# Designing a minibinder against a bacterial aldolase

The target is 2,4-dihydroxyhept-2-ene-1,7-dioic acid aldolase from Gammaproteobacteria.

Target sequence: MADCSAVIATSNGLGYLKKLCIHFAQKVEADWQDHSGYVQFAMGRCELSATDGQLAVRCRADNDHDLQLVADTVKSHFDRFAVRDRLVLHWD

Starting binder: SKRAIRAEMLRILENYRNIPQIYDRLMSAINEVFAGMEDEEETEEEEEFALYFLNFLLRSIRRFLRSQ

The predicted pose of the binder on its target:
């Protein structure tokens, strides 16, 4: 089991959480409840949590290759959504 | 346009004003996702996302109604 995580400082964390879930729900199981969300990819899972002033993102998969696929997909979409706020997701 | 799609979503949601599991949840999502209104800087990507959101909204409504 491999994982990675990131924390992004933003006052719009819940908005980004919902955008990511809405986007991926077109192809995979994804949704949110309250301030937590998830995206269930075929090769792994991404979980999101929005708290005051931050968005926390955690990806996990069975191995490093699948983790990289999940993580790269989540990062590429977040970075595109967040261009106007000049935010970039950096994995820890 | 992103603005026209948002207006359509709001129009649809008015039919469910008496169902908080639909109205409150999806209205909150619309407001949060469209925060920071970029009225004059609409991109093709933003318009495409708005269409995905509309589809998500319609599926969410159907799923809720089916589950009753």
């Amino acid at each position: 089991m491999a994982d990675c995580s990131a924390v992004i400082a933003t006052s719009n964390g819940l908005g980004y959480l919902k955008k990511l879930c809405i986007h991926f729900a077109q192809k995979v199981e994804a949704d949110w409840q309250d301030h937590s969300g998830y995206v269930q990819f075929a090769m792994g899972r991404c979980e999101l949590s929005a708290t005051d002033g931050q968005l926390a993102v955690r990806c996990r998969a069975d191995n490093d290759h699948d983790l990289q696929l999940v993580a790269d997909t989540v990062k590429s979409h977040f970075d595109r959504f967040a261009v106007r706020d000049r935010l970039v997701l950096h994995w820890d | 346009s992103k603005r026209a799609i948002r207006a359509e979503m709001l129009r649809i949601l008015e039919n469910y004003r008496n169902i908080p599991q639909i109205y409150d949840r999806l209205m909150s999502a619309i407001n949060e996702v469209f925060a920071g209104m970029e009225d004059e800087e609409e991109t093709e990507e933003e318009e495409e996302f708005a269409l995905y959101f509309l589809n998500f909204l319609l599926r969410s409504i159907r799923r809720f109604l089916r589950s009753q």

All structures and outcomes here are computed predictions, and none comes from a measurement.

## 1. Val33 to Asp, Phe49 to Leu

In the starting binder, the first incumbent, Val33 on helix 2 touches target Lys19. Phe49 on helix 3 nestles among target Lys19, Ile22, His23 and Phe81. Would a variant with Asp33 and Leu49 bind better or worse?

Prediction: Far worse, with no reliable binding mode. Adding charge at a nonpolar contact and shrinking a well-surrounded side chain could both contribute.

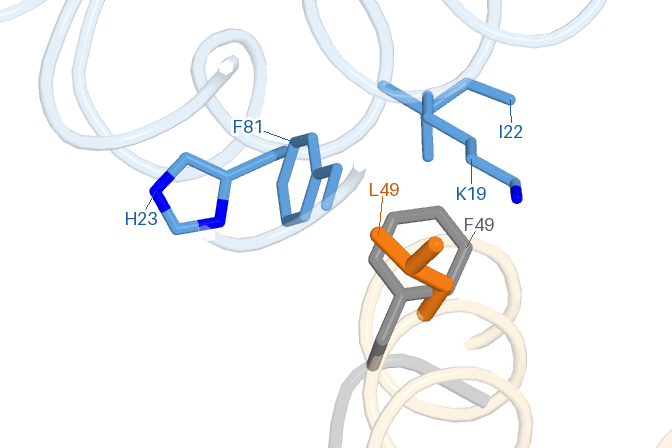
Phe49 to Leu, with the old side chain gray, the new one orange, and target Lys19, Ile22, His23 and Phe81 blue. Each close-up shows one of several predicted models, with close polar atoms joined by dashes; the discussion ignores those that don't recur across predictions.

## 2. Phe49 to Tyr, Phe56 to Pro

The binder's Phe49 and Phe56 both touch target Ile22, and Phe56 also meets target Ala25 and Trp32. Does swapping them for Tyr and Pro help or hurt?

Prediction: It hurts greatly, leaving the binder's placement uncertain. Proline may distort helix 3, and tyrosine's hydroxyl may fit poorly at position 49.

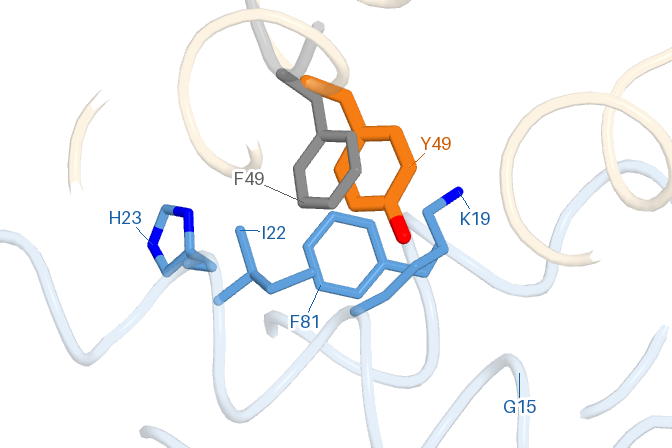
Phe49 to Tyr, overlaid on the earlier pose, with target Gly15, Lys19, Ile22, His23 and Phe81.

## 3. Glu38 to Lys, Glu45 to Pro

Glu38, in a binder loop, has no lasting target contact, while Glu45 on helix 3 forms a salt bridge with target Arg80. Do Lys38 and Pro45 impair binding?

Prediction: Yes, severely, and no convincing complex emerges. Proline cannot keep the salt bridge and may unsettle the helix, though the loop's charge reversal could also matter.

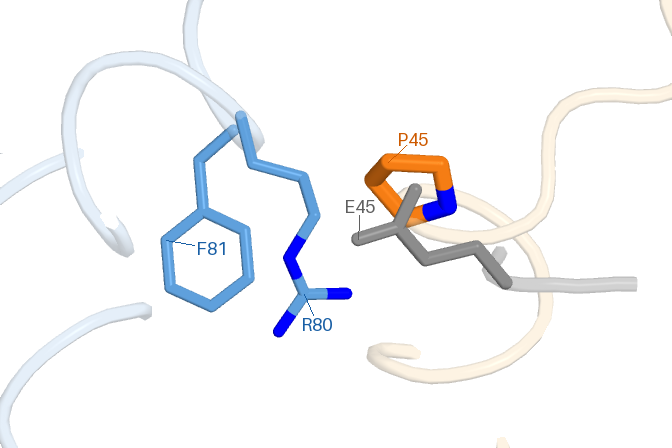
Glu45 to Pro, with target Arg80 and Phe81.

## 4. Arg25 to Lys, Val33 to Phe

Arg25 on binder helix 2 forms a salt bridge with target Asp31, rests against target Trp32 and hydrogen-bonds to its backbone. Val33 touches target Lys19. Does a variant with Lys25 and Phe33 bind more tightly than the incumbent?

Prediction: No; binding is much weaker, with no dependable pose. Lysine keeps the positive charge, so the bulky ring at position 33 is the likelier culprit.

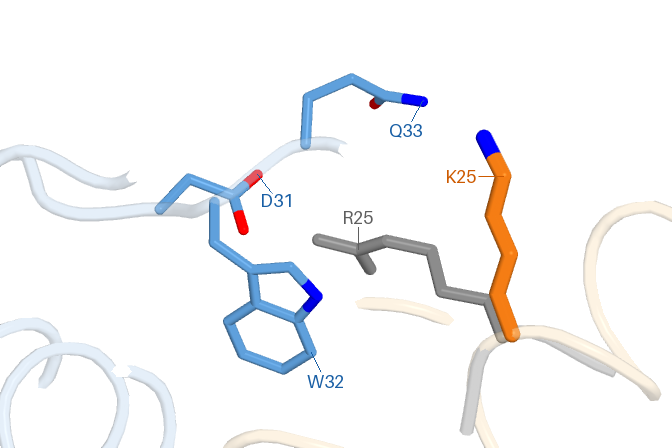
Arg25 to Lys, overlaid on the earlier pose, with target Asp31, Trp32 and Gln33.

## 5. Phe49 to Met, Phe53 to Leu

The binder's Phe49 and Phe53, a helical turn apart, both lean on target Ile22. How does swapping them for Met and Leu change affinity?

Prediction: It probably lowers it. Met49 keeps target Lys19 and Phe81 but loses Ile22 and His23. Leu53 still reaches target Ile22, and binder Arg63 gains a salt bridge with target Asp31. The smaller side chains seem to cover this patch less fully than the rings.

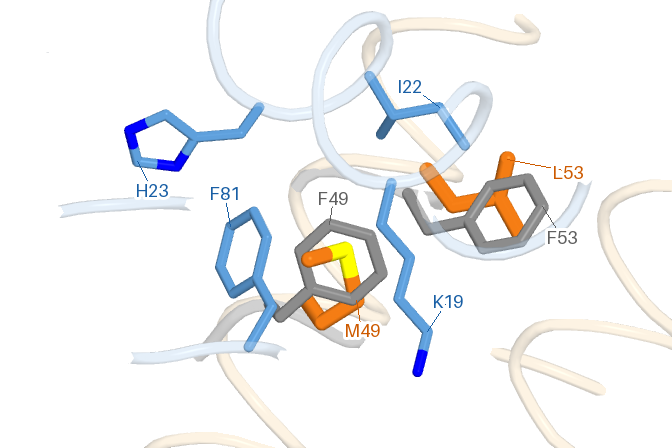
Phe49 to Met and Phe53 to Leu, with target Lys19, Ile22, His23 and Phe81.

## 6. Glu41 to Gln, Phe53 to Arg

The binder's loop residue Glu41 has no regular partner on the target, whereas Phe53 touches target Ile22. Would a variant with Gln41 and Arg53 bind better or worse than the incumbent?

Prediction: Far worse, and the binder cannot be placed reliably. A charged arginine is probably a poor neighbor for the target's nonpolar Ile22.

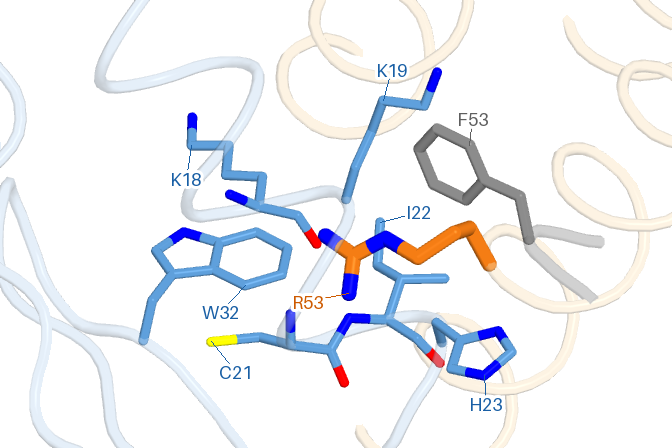
Phe53 to Arg, overlaid on the earlier pose, with target Lys18, Lys19, Cys21, Ile22, His23 and Trp32.

## 7. Val33 to Tyr, Glu41 to Gln

Binder Val33 sits against target Lys19, and binder Glu41 makes no steady contact. Does swapping them for Tyr and Gln help or hurt?

Prediction: It hurts badly, with no clear binding mode. As in variant 4, a ring may crowd position 33, although Gln41 has not been tested alone.

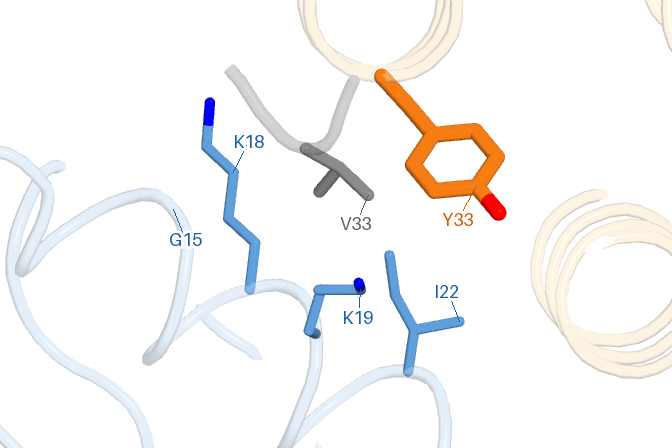
Val33 to Tyr, with target Gly15, Lys18, Lys19 and Ile22.

## 8. Glu32 to Ile, Glu41 to Leu

Glu32 on binder helix 2 touches target Leu14 and forms a salt bridge with target Lys18. Binder Glu41 has no consistent partner. Do Ile32 and Leu41 impair binding?

Prediction: Yes, greatly, and the pose becomes uncertain. Isoleucine cannot pair with the lysine's charge, a plausible cost, and leucine may be poorly suited to the loop.

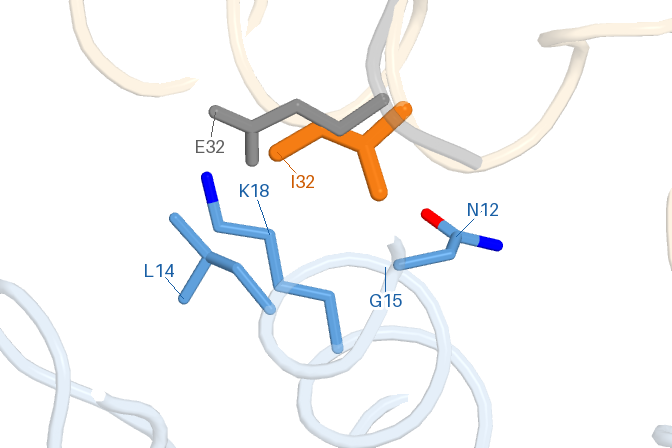
Glu32 to Ile, overlaid on the earlier pose, with target Asn12, Leu14, Gly15 and Lys18.

## 9. Arg25 to Met, Phe53 to Trp

Binder Arg25 engages target Asp31 and Trp32, while Phe53 meets target Ile22. Does a variant with Met25 and Trp53 bind more tightly than the incumbent?

Prediction: No; binding is far weaker, without a trustworthy complex. Methionine lacks the charge for the salt bridge, and tryptophan may be too large for its site. Either could be responsible.

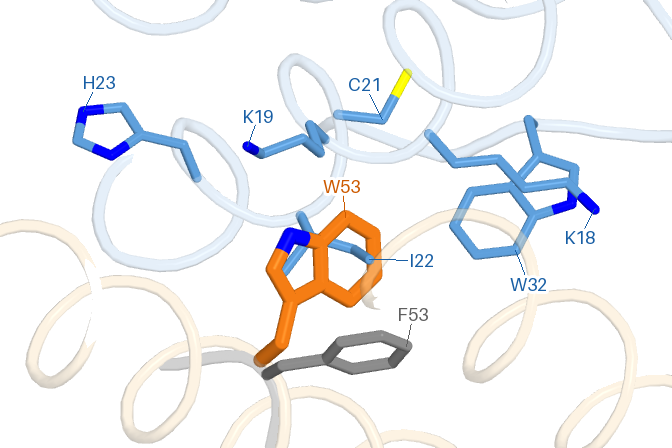
Phe53 to Trp, overlaid on the earlier pose, with target Lys18, Lys19, Cys21, Ile22, His23 and Trp32.

## 10. Phe56 to Arg, Arg63 to Tyr

On binder helix 3, Phe56 lies against target Ile22, Ala25 and Trp32, and Arg63 only grazes target Asp31. How do Arg56 and Tyr63 change affinity?

Prediction: They probably lower it sharply, and no reliable pose remains. Bringing a charge into a hydrophobic patch seems more costly than altering the marginal contact at position 63.

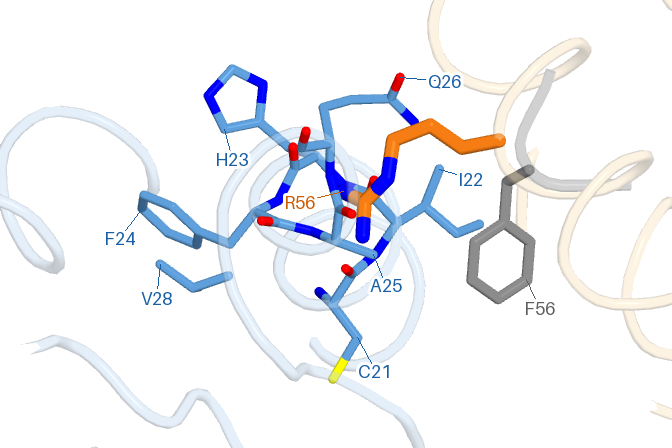
Phe56 to Arg, overlaid on the earlier pose, with target residues including Ile22, His23, Ala25 and Gln26.

## 11. Glu45 to Asp, Arg59 to Gly

Binder Glu45 pairs with target Arg80, while Arg59, farther along helix 3, brushes target Ala25 and Gln26. Would a variant with Asp45 and Gly59 bind better or worse than the incumbent?

Prediction: Far worse, with the binder's position unresolved. The shorter acid may struggle to reach its partner, and flexible glycine may weaken the helix.

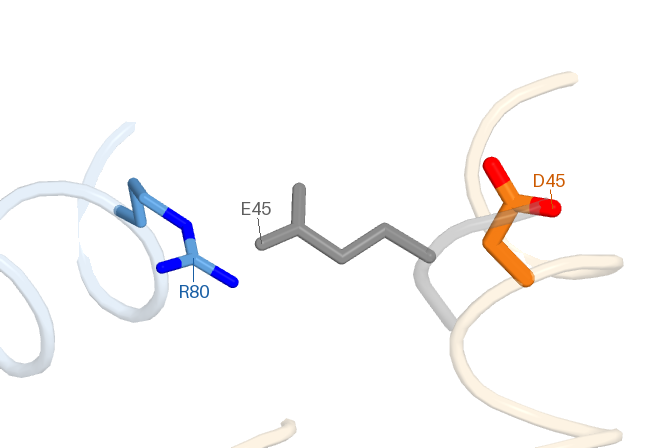
Glu45 to Asp, overlaid on the earlier pose, with target Arg80.

## 12. Arg25 to Lys, Glu46 to Asp

Binder Arg25 contacts target Asp31 and Trp32, and Glu46 on helix 3 forms a salt bridge with target Arg84. Does swapping them for Lys and Asp help or hurt?

Prediction: It helps greatly, and both swaps pass into the new incumbent. Lys25 keeps all of arginine's interactions, Asp46 has no steady target contact, and binder Glu45 loses its bridge to target Arg80. These contacts do not explain the gain. Since Lys25 is tolerated here, suspicion in variant 4 falls more firmly on Phe33.

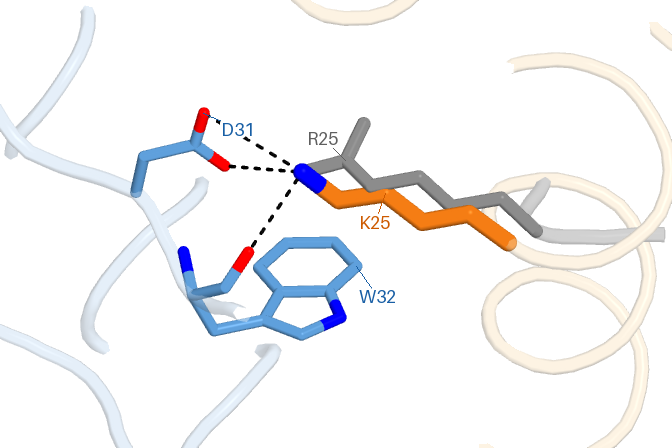
Arg25 to Lys, with target Asp31 and Trp32.

## 13. Tyr52 to Glu, Phe56 to Met

Tyr52 on binder helix 3 rests against target His23 and Gln26, and its backbone hydrogen-bonds to the latter. Phe56 touches target Ile22, Ala25 and Trp32. Do Glu52 and Met56 impair binding?

Prediction: Yes, severely. Glu52 keeps the Gln26 contacts and trades packing against target His23 for a hydrogen bond. Met56 retains target Ile22 and Trp32 but loses Ala25. Target Arg84 gains a backbone hydrogen bond with binder Glu41 but lies near the like-charged binder Lys2. Losing the ring at position 56 is a plausible cause.

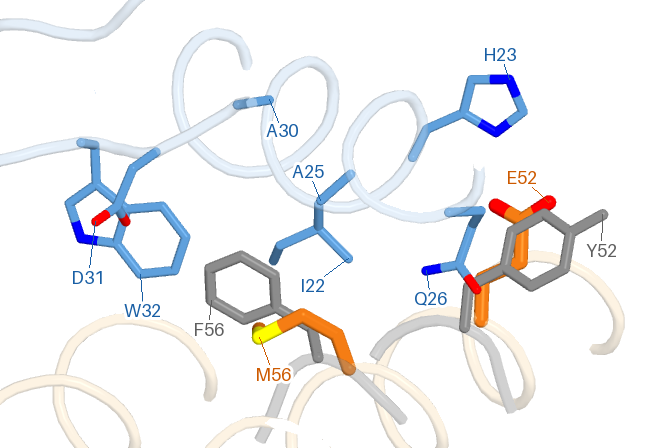
Phe56 to Met and Tyr52 to Glu, with target residues including Ile22, His23, Ala25, Gln26 and Trp32.

## 14. Lys25 to Phe, Asn55 to Thr

Binder Lys25 bonds with target Asp31 and the Trp32 backbone, while Asn55 on helix 3 scarcely reaches target Gln26. Does a variant with Phe25 and Thr55 bind more tightly than the incumbent?

Prediction: No; binding is much weaker, with no credible pose. Phenylalanine's side chain can make neither polar bond. Together with variant 9, this suggests that position 25 needs a positive charge.

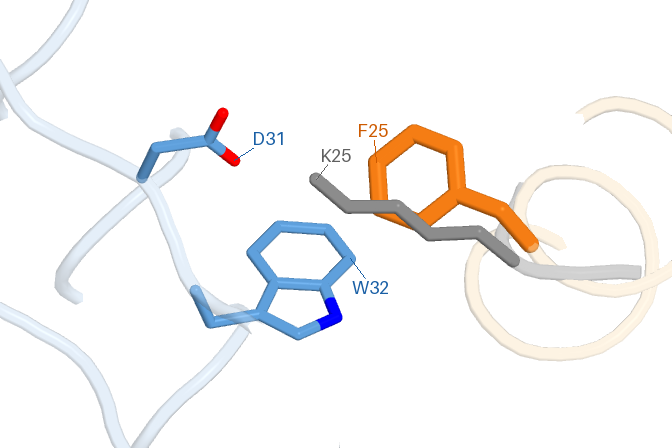
Lys25 to Phe, overlaid on the earlier pose, with target Asp31 and Trp32.

## 15. Val33 to Phe, Phe56 to Tyr

Binder Val33 meets target Lys19, and Phe56 covers target Ile22, Ala25 and Trp32. How do Phe33 and Tyr56 change affinity?

Prediction: They probably lower it steeply, leaving the complex ill defined. A ring at position 33 again accompanies a large loss, perhaps through crowding, though the added hydroxyl at position 56 may also be unwelcome.

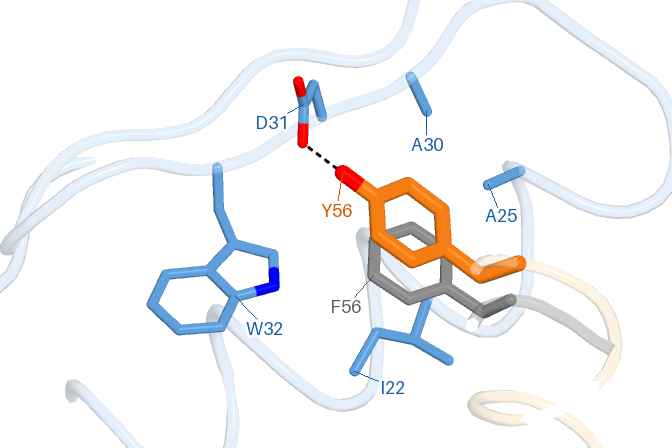
Phe56 to Tyr, with target Ile22, Ala25, Ala30, Asp31 and Trp32.

## 16. Glu32 to Asp, Tyr52 to Glu

Binder Glu32 touches target Leu14 and pairs with target Lys18, while Tyr52 lies against target His23 and Gln26. Would a variant with Asp32 and Glu52 bind better or worse than the incumbent?

Prediction: Better, and both swaps are carried forward. Asp32 keeps the salt bridge but gives up the packing. Glu52 retains tyrosine's contacts and adds a hydrogen bond to target His23. Binder Glu45 regains target Arg80, and binder Asn55 hydrogen-bonds to target Gln26, although binder Lys2 sits near target Arg84. The added polar bonds may explain the gain, but neither swap can claim it alone. Glu52 also appears in variant 13, which points to Met56 as the problem there.

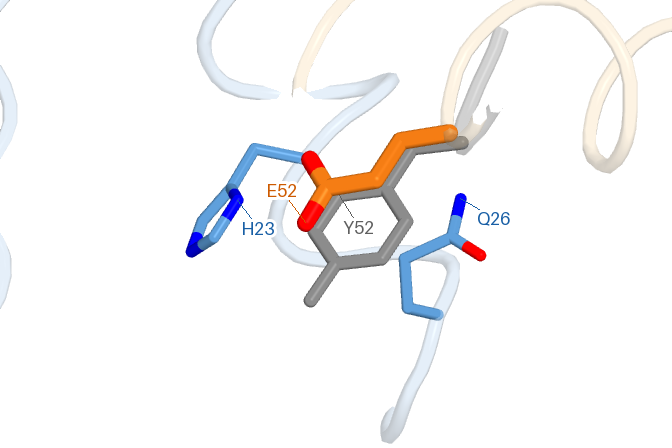
Tyr52 to Glu, with target His23 and Gln26.

## 17. Phe49 to Met, Glu52 to Tyr

In the incumbent, Phe49 touches target Lys19, Ile22 and Phe81, and Glu52 engages target His23 and Gln26. Does swapping them for Met and Tyr help or hurt?

Prediction: It hurts. Met49 loses target Ile22, as in variant 5, and Tyr52 lacks the hydrogen bond to target His23. The bridge from binder Glu45 to target Arg80 also disappears. Any of these losses could contribute.

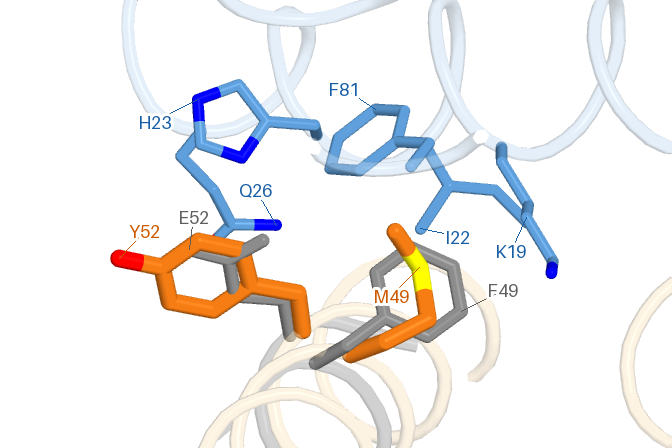
Glu52 to Tyr and Phe49 to Met, with target Lys19, Ile22, His23, Gln26 and Phe81.

## The final design and what the target favors

Variant 16 is the best design, predicted to bind far better than the start. It carries Arg25 to Lys, Glu32 to Asp, Glu46 to Asp and Tyr52 to Glu.

Final binder: SKRAIRAEMLRILENYRNIPQIYDKLMSAINDVFAGMEDEEETEEDEEFALEFLNFLLRSIRRFLRSQ

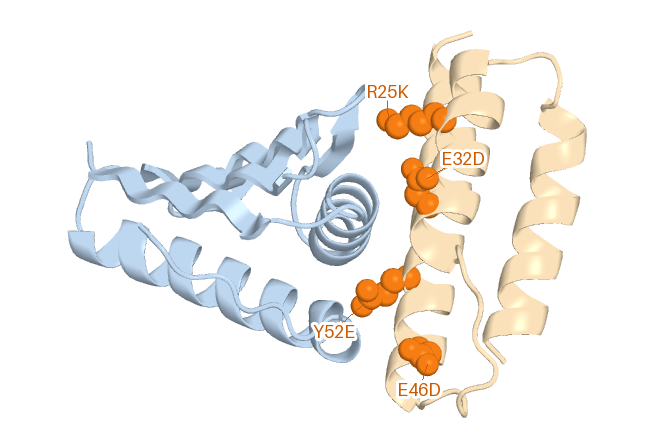
The final complex, with the target pale blue, the binder pale orange and side chains that differ from the start as orange spheres.

The predictions favor a hydrophobic stripe of binder Phe49, Phe53 and Phe56 around target Ile22, extending to target Phe81 on one side and Trp32 on the other. Beside it, they favor a compact, nonpolar Val33 against target Lys19.

Around this core, they favor complementary polar groups. Binder position 25 suits a positive side chain that reaches target Asp31 and the Trp32 backbone, and position 32 suits an acid facing target Lys18. Glutamate at position 52, accompanied by Asp32, offers a hydrogen bond to target His23. In the final model, binder Glu45 pairs with target Arg80, and binder Glu40 and Asp46 with target Arg84, though variant 12 improves without the bridges from positions 45 and 46.

The predictions argue against charging or resizing the three phenylalanines, putting a ring or an acid at position 33, making position 25 or 32 nonpolar, and placing proline or glycine in helix 3. Because every variant combines two swaps, these preferences for single positions remain inferences.